# Side-chain substitutions in an antibody Fv against a Streptomyces monooxygenase family protein

A surface that mixes charged and nonpolar groups poses a double problem: a binder must cover the hydrophobic parts while supplying partners for the polar groups it strips of water. Here that surface spans helices, strands and loops of an antibiotic biosynthesis monooxygenase family protein from Streptomyces, and the binder is an antibody Fv. All structures and binding outcomes below are computed predictions, and none comes from an experiment.

Target sequence: MPMDSQPVNAPDSSVTFINIFEIAAEHVDAFVTQWEQRAALLSTKPGFLDSQLHRARSSQSRFQLVNVSHWESQEAWEAATADTEFQERTRAAREAPQTPITSSPGLYDVAAEFSA

Starting design: VH: QVQLQESGPGLVKPSETLSLTCTVSGGSSSFTSSRWGWIRQPPGKGLEWIGSIFSNGNAYYNPSLKSRVTISVDTSKNQFSLKMNSMTAADTAVYYCARLEIELSPDPYGGPSYYLGYWGQGTLVTVSS VL: QSALTQPPSVSGAPGQRVAISCTGSSANVGLGNNFHWYQQLPRTAPKLLIYGNDKRPSGVPDRFSGSQSGTSASLVITGLQPEDEADYFCQSYDPGYFITVFGTGTKVTVL

Structure prediction before any mutation:
């Protein structure tokens, strides 16, 4: 199959979603479990490419968890998060006993890139 | 600074098609990574959302207007356009273009929202015989 | 499609506090209920006043503040000044339809 399956004149519309979490270390394992359940649903949605949740190596890090995910477009990411089942699962997680957590989500384009 | 400017006819006859263009200039952000919208305001009345378009060409419309509205984008000219068929006197309004800005909630369970960070100055369109 | 409900008008004397309510339904907002506000001076385009419920863009005085509770939002103007006489619109986003929803508008009159 040709490597040019995308239209020649289409701009790269892919987007990187990054969410950075401030959370006490004692709550990280539970959050990872809950996050895995929500991420599994998102991974089935059109335009999902991949997602990783990174945990800090240092217990002294202000940011104990970082999610990096890639989507074919911002529209695809928005559509996936607007899914009714995803919203219901998210509401249920919010209503559970709350762990103190701050998140800093953002959408990013690649501004510079290097490879080995 | 990002600037938006509406252009098109100020007078349209009943049953005809309105065609407006918004030209985007200035700023450092890419036209191709943004979402663009059209809003109207009848004289003395409130704001009515018409619709928006992602730079990839996918458009989303107010359901009450969807049957007669088309929004398109021309990334080569940094322009997006509005066509509205079957104009009537009730469509007399100031028409605004705008750039939509995404707002991401710091609540880890919140979703995206959009606000209109930059507006054109508006253009009055009168529908009259 | 439903609009967000606002009182048609509110008024106050210079220096007073006024509040403008904005009421929606769960169908009008995502999970985080994000509301935005615009000020429209006579014969001008609307201008962003508050975004993300409570954030002020650069140049907006701190006498303007926003808050949200449930499916409702509030814009508060303290130290009311004559130049605050304008129309104010709230706005939310409906992710189910990928569209913006405006409030009905509130005229603020300075006595």

Binder residues carry the prefix VH or VL, and unprefixed residues belong to the target. Numbering runs sequentially along each chain and follows no antibody scheme.

In the starting design, the first running best, CDR-H3 lies against W77, P105 and G106 and reaches R94. CDR-H2 meets E75, while side chains from both chains surround E78.

## 1. VL P95V

VL P95, in CDR-L3, only grazes A82 and Q87. With valine there, predicted affinity is about the same, and proline stays. The valine rests against E78 and A82, but this closer contact brings no evident benefit.

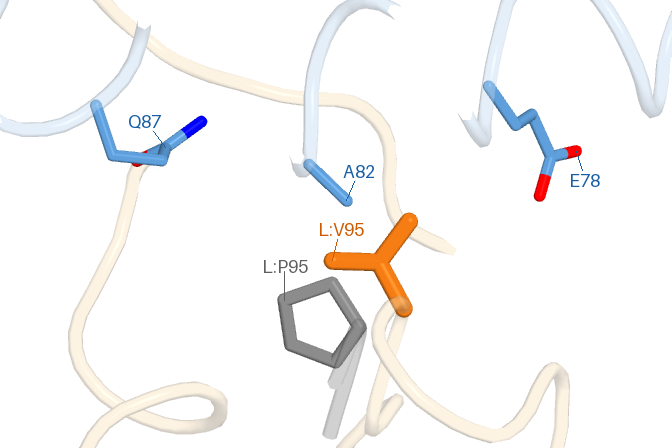
VL P95V with E78, A82 and Q87; close-ups show the old side chain in gray, the new one in orange and target residues in blue. Dashes in these pictures mark polar contacts in a single prediction; the text goes by what most predictions agree on, which may be fewer bonds.

## 2. VH S105M + VH Y114H

Both positions lie in CDR-H3, where VH S105 brushes S103 and P105, and VH Y114 hydrogen-bonds to Q74 and E78. The mutant scores level with the running best and is set aside.

Histidine keeps the bond to E78 but not the one to Q74, and methionine makes only slight contact with P105. VH I102 gains packing against Q74, while contacts with S103 and I101 are lost elsewhere in the loop. These changes may offset one another.

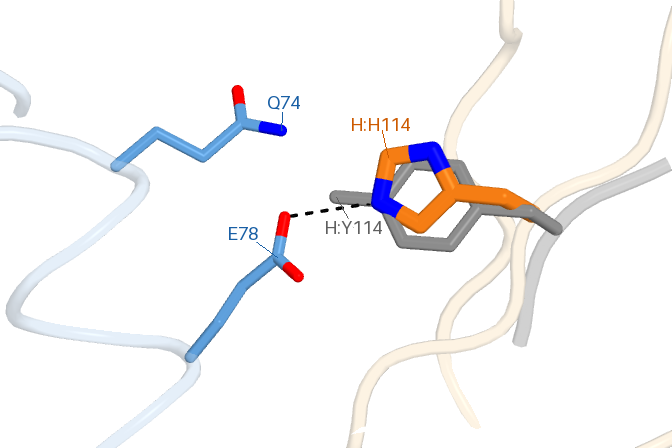
VH Y114H beside Q74 and E78.

## 3. VH L104V + VH S105V + VL G32N

VH L104 packs against W77, P105 and G106. VH S105 lightly touches S103 and P105, as VL G32 in CDR-L1 does R94. The combination is predicted to bind more tightly and becomes the running best.

The Fv shifts on the target. VH V104 adds L107 to the leucine's partners, while VH V105 and VL N32 remain marginal contacts. VH T32 now meets P11, VH Y109 meets F86, and backbone hydrogen bonding to S103 is gained at VH D107 and lost at VH P106. Packing on I101 and a backbone hydrogen bond to R94 also go. The gain may come from this reseating, and no single substitution can be credited.

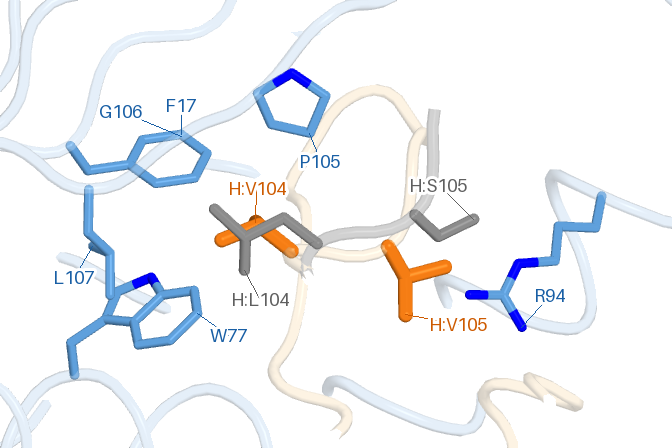
VH L104V + VH S105V with F17, W77, R94, P105, G106 and L107.

## 4. VH R35G + VL Y93E

VH R35 in CDR-H1 just reaches E78, to which VL Y93 in CDR-L3 makes a hydrogen bond. The modelled interaction gets much weaker, and the pair is discarded.

Neither new residue holds a steady contact. The binder moves, losing packing on P11 and trading that of VH F54 and VH N58 on E75 for a contact from VH N56. Removing a positive charge and adding a negative one near the target's glutamates is probably unfavorable, although the two effects are not separated.

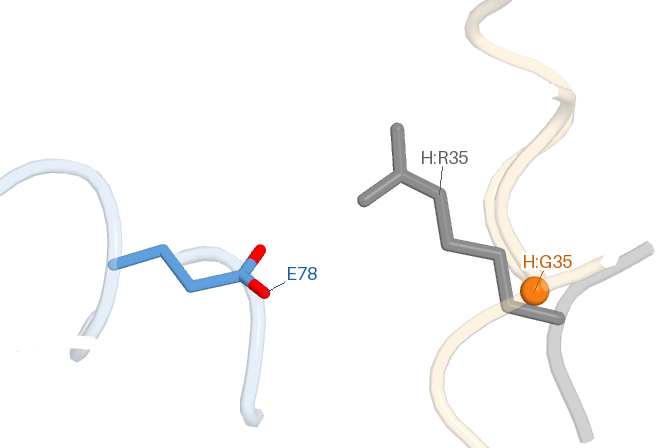
VH R35G shown with E78.

## 5. VH R35F + VH N58D

VH R35 has its light contact with E78, and VH N58 in CDR-H2 hydrogen-bonds to E75 and lies against it. Replacing both is expected to reduce affinity, so the running best stands.

Neither replacement engages the target steadily, VH F54 moves its packing from E75 to E78, and the P11 contact disappears. As in mutant 4, the binder becomes more negative opposite an acidic patch, a plausible cause of both losses.

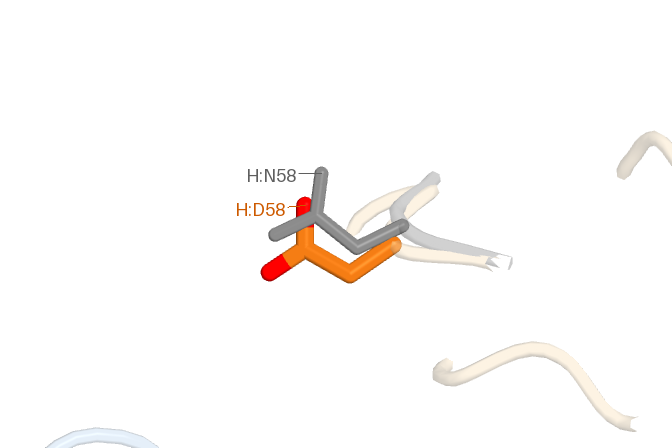
VH N58D, with the old binder laid onto the new pose and no target residue near enough to draw.

## 6. VH Y60W + VH P106G + VH P112K

VH Y60 in CDR-H2 donates a hydrogen bond to E75. In CDR-H3, VH P106 skims S103 and P105, and VH P112 sits against W77 and E78. This mutant scores far below the running best and is dropped.

No reliable binding orientation emerges, so new contacts cannot be assigned. Losing both prolines may loosen CDR-H3, and lysine or tryptophan may fit poorly, but these remain conjectures.

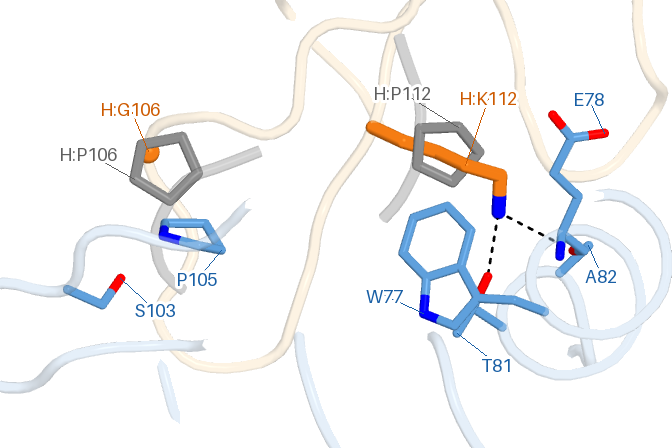
VH P112K + VH P106G with W77, E78, T81, A82, S103 and P105.

## 7. VH V104L + VL F98R

VH V104 covers W77, P105, G106 and L107, while VL F98 in CDR-L3 lays its ring against E78. Together the substitutions are expected to enhance affinity, and both are carried forward.

The restored leucine keeps the valine's partners and also reaches F17. VL R98 forms salt bridges with E75 and E78 and packs along E78, A79 and A82. Elsewhere, VL P95 settles against Q87 and VH D107 loses its backbone hydrogen bond to S103. A cation should suit the paired carboxylates better than a phenyl ring does, but fuller hydrophobic packing by leucine may also contribute.

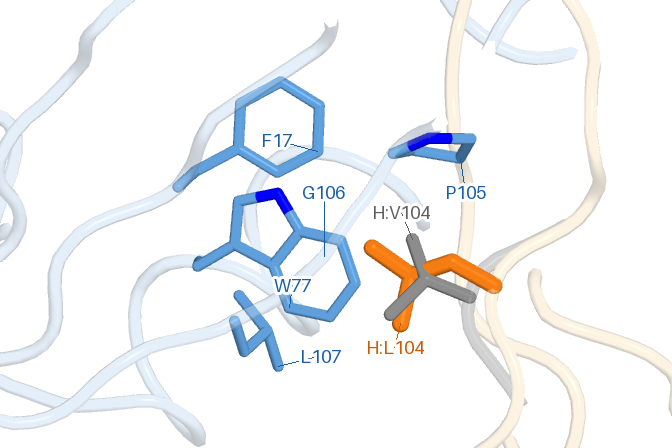
VH V104L among F17, W77, P105, G106 and L107.

## 8. VH S33G + VH P108A + VL P95V

VH S33 in CDR-H1 has no stable partner. VH P108 in CDR-H3 packs against F31 and I101 and makes a backbone hydrogen bond to N19, and VL P95 contacts Q87. The mutant is predicted to bind more weakly and is not retained.

VH A108 adds backbone hydrogen bonds to R38 and S103 but loses I101. VH G33 grazes D12, and VL V95 keeps Q87. Because VL P95V is neutral in mutant 1, albeit on an earlier background, suspicion falls on the VH substitutions, either of which could add flexibility.

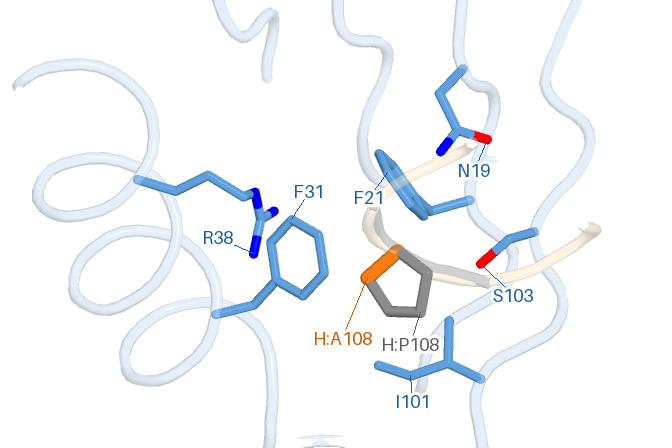
VH P108A with N19, F21, F31, R38, I101 and S103.

## 9. VH Y60F + VH L104I + VL N32G

VH Y60 hydrogen-bonds to E75, VH L104 spans the nonpolar patch that includes F17 and W77, and VL N32 brushes R94. With these substitutions the modelled interaction gets weaker, and none is kept.

Phenylalanine lacks the hydroxyl that bonds to E75, isoleucine misses F17, and glycine has no steady contact. Any of these losses could matter. Valine at VH 104 also lacks F17 packing, yet belongs to the improved mutant 3, so that contact does not appear essential.

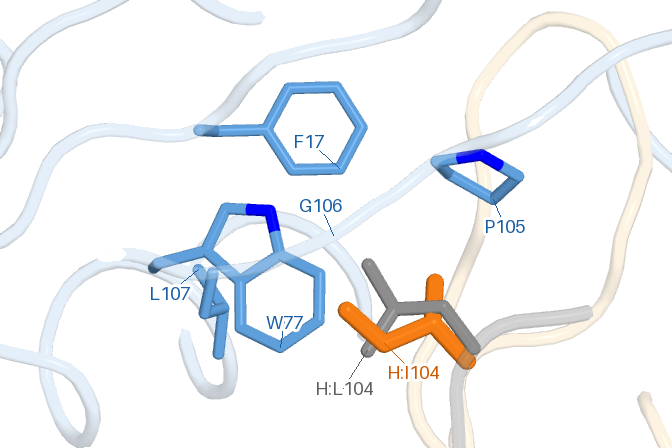
VH L104I with F17, W77, P105, G106 and L107.

## 10. VH S33G + VH N56S

VH S33 makes no lasting contact, and VH N56 in CDR-H2 lies at the fringe of D12 and E75. Predicted affinity hardly changes, leaving the running best in place.

VH G33 stays unengaged. VH S56 gains a hydrogen bond to E75, but that glutamate loses its bonds to VH Y60 and VL R98, suggesting a simple exchange of partners. The tolerance of VH S33G here also makes VH P108A the likelier cause of the loss in mutant 8.

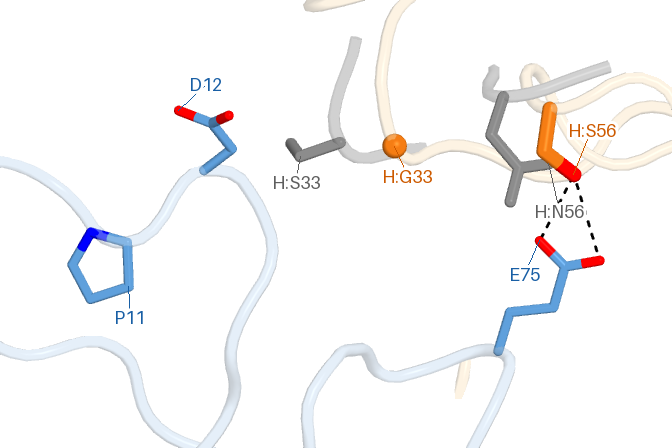
VH N56S + VH S33G with P11, D12 and E75.

## 11. VH D107E

VH D107 in CDR-H3 makes a backbone hydrogen bond to N19. The glutamate mutant scores above the running best and takes its place.

VH E107 preserves that bond, packs against R94 and forms a salt bridge with it. VL N32 also gains a backbone hydrogen bond to R94, while VH F54 leaves E75. The charge is unchanged, so reach is the likely explanation. Aspartate pairs with R94 in the starting design, but the shifted loop seems to need an extra methylene to do so.

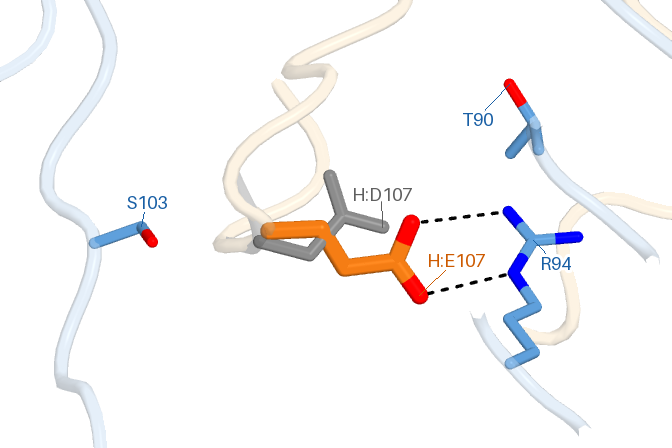
VH D107E beside T90, R94 and S103.

## 12. VH S33L

VH S33 still has no consistent contact with the target. Leucine leaves the modelled interaction about as strong as before and is not adopted. The larger side chain finds no steady partner either, suggesting that this position contributes little.

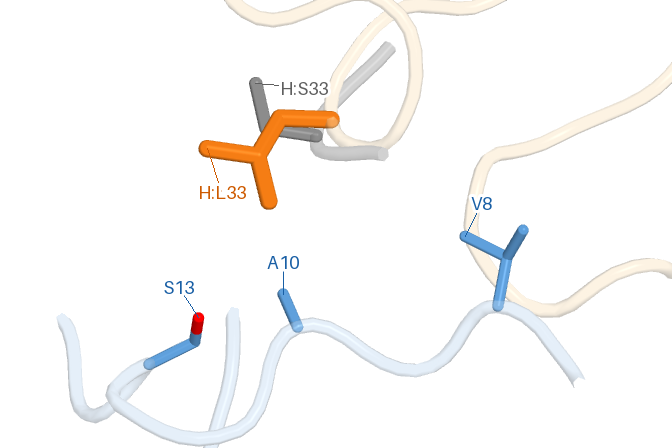
VH S33L with V8, A10 and S13.

## 13. VH N58S

VH N58, bonded to E75 in earlier designs, has no steady contact in the running best. The mutant is predicted to bind about equally well, and asparagine remains. Serine is likewise unengaged, so this exchange of neutral polar groups probably has little to disturb.

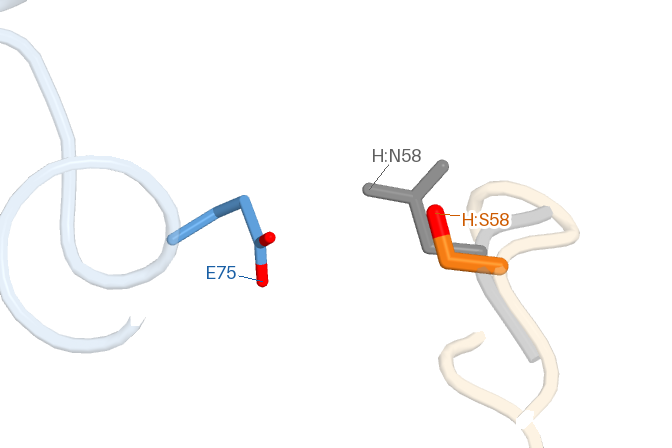
VH N58S shown with E75.

## 14. VH F54L + VH I102M + VL V29R

VH F54 in CDR-H2 now lacks a stable contact. VH I102 in CDR-H3 lightly touches Q74, W77, E78 and L107, and VL V29 in CDR-L1 grazes R91. This combination scores on a par with the running best and is not carried forward.

VH M102 packs against W77 and L107, and VH L54 brushes E75. VL R29 forms a salt bridge with E88 and a backbone hydrogen bond to R91, but also packs close to that arginine's positive charge. This repulsion, and the loss of the salt bridge between VL R98 and E78, may cancel the gains.

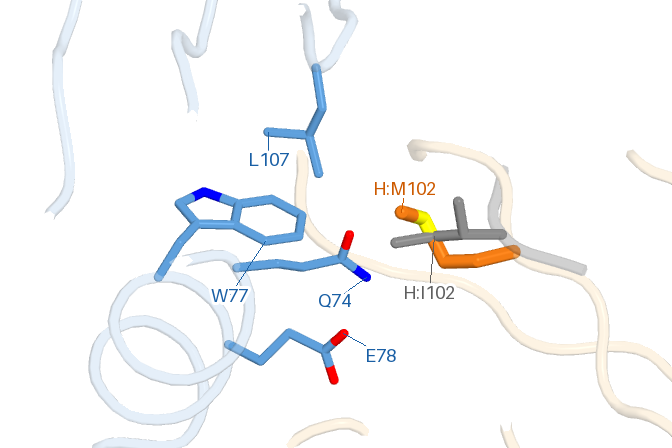
VH I102M with Q74, W77, E78 and L107.

## The final design

The best design overall is mutant 11, which is predicted to bind far more tightly than the start and has a confidently modelled interface. It differs from the starting design by VH S105V + VH D107E + VL G32N + VL F98R, with VH 104 back at leucine.

Final design: VH: QVQLQESGPGLVKPSETLSLTCTVSGGSSSFTSSRWGWIRQPPGKGLEWIGSIFSNGNAYYNPSLKSRVTISVDTSKNQFSLKMNSMTAADTAVYYCARLEIELVPEPYGGPSYYLGYWGQGTLVTVSS VL: QSALTQPPSVSGAPGQRVAISCTGSSANVGLNNNFHWYQQLPRTAPKLLIYGNDKRPSGVPDRFSGSQSGTSASLVITGLQPEDEADYFCQSYDPGYRITVFGTGTKVTVL

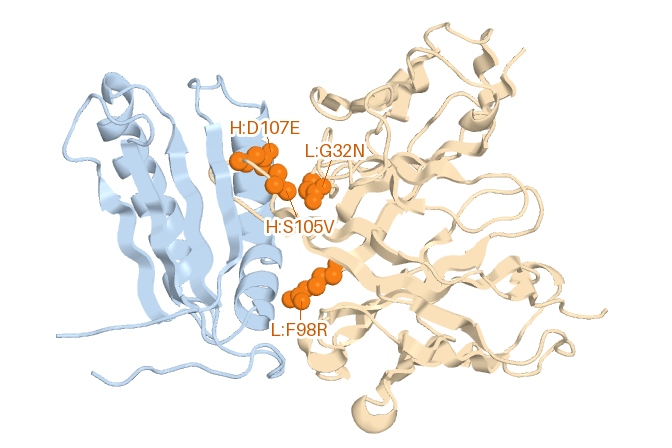
The whole final complex, with the target in pale blue, the binder in pale orange and side chains that differ from the start as orange spheres.

## What this target wants from a binder

The predictions favor cations and hydrogen-bond donors opposite E75 and E78. Arginines at VH 35 and VL 98 pair with both glutamates, and VH Y114 bonds to Q74 and E78. Opposite R94 they favor an acid with enough reach, glutamate at VH 107, the only gain traced to a single substitution.

CDR-H3 carries most of the nonpolar interface. The favored arrangement has an aliphatic side chain at VH 104, where leucine covers F17, W77, P105, G106 and L107. Prolines at VH 108 and VH 112 sit against F31 and W77, respectively. VH Y109, never varied, packs against R38, F86, T90 and A93.

The predictions disfavor replacing VH R35 while adding acids near the target's glutamates, as well as the combinations that remove CDR-H3 prolines or VH Y60, although individual blame is uncertain. The single substitutions at VH 33, VH 58 and VL 95 make little difference, and new contacts seem to offer little when they displace existing ones or bring like charges together.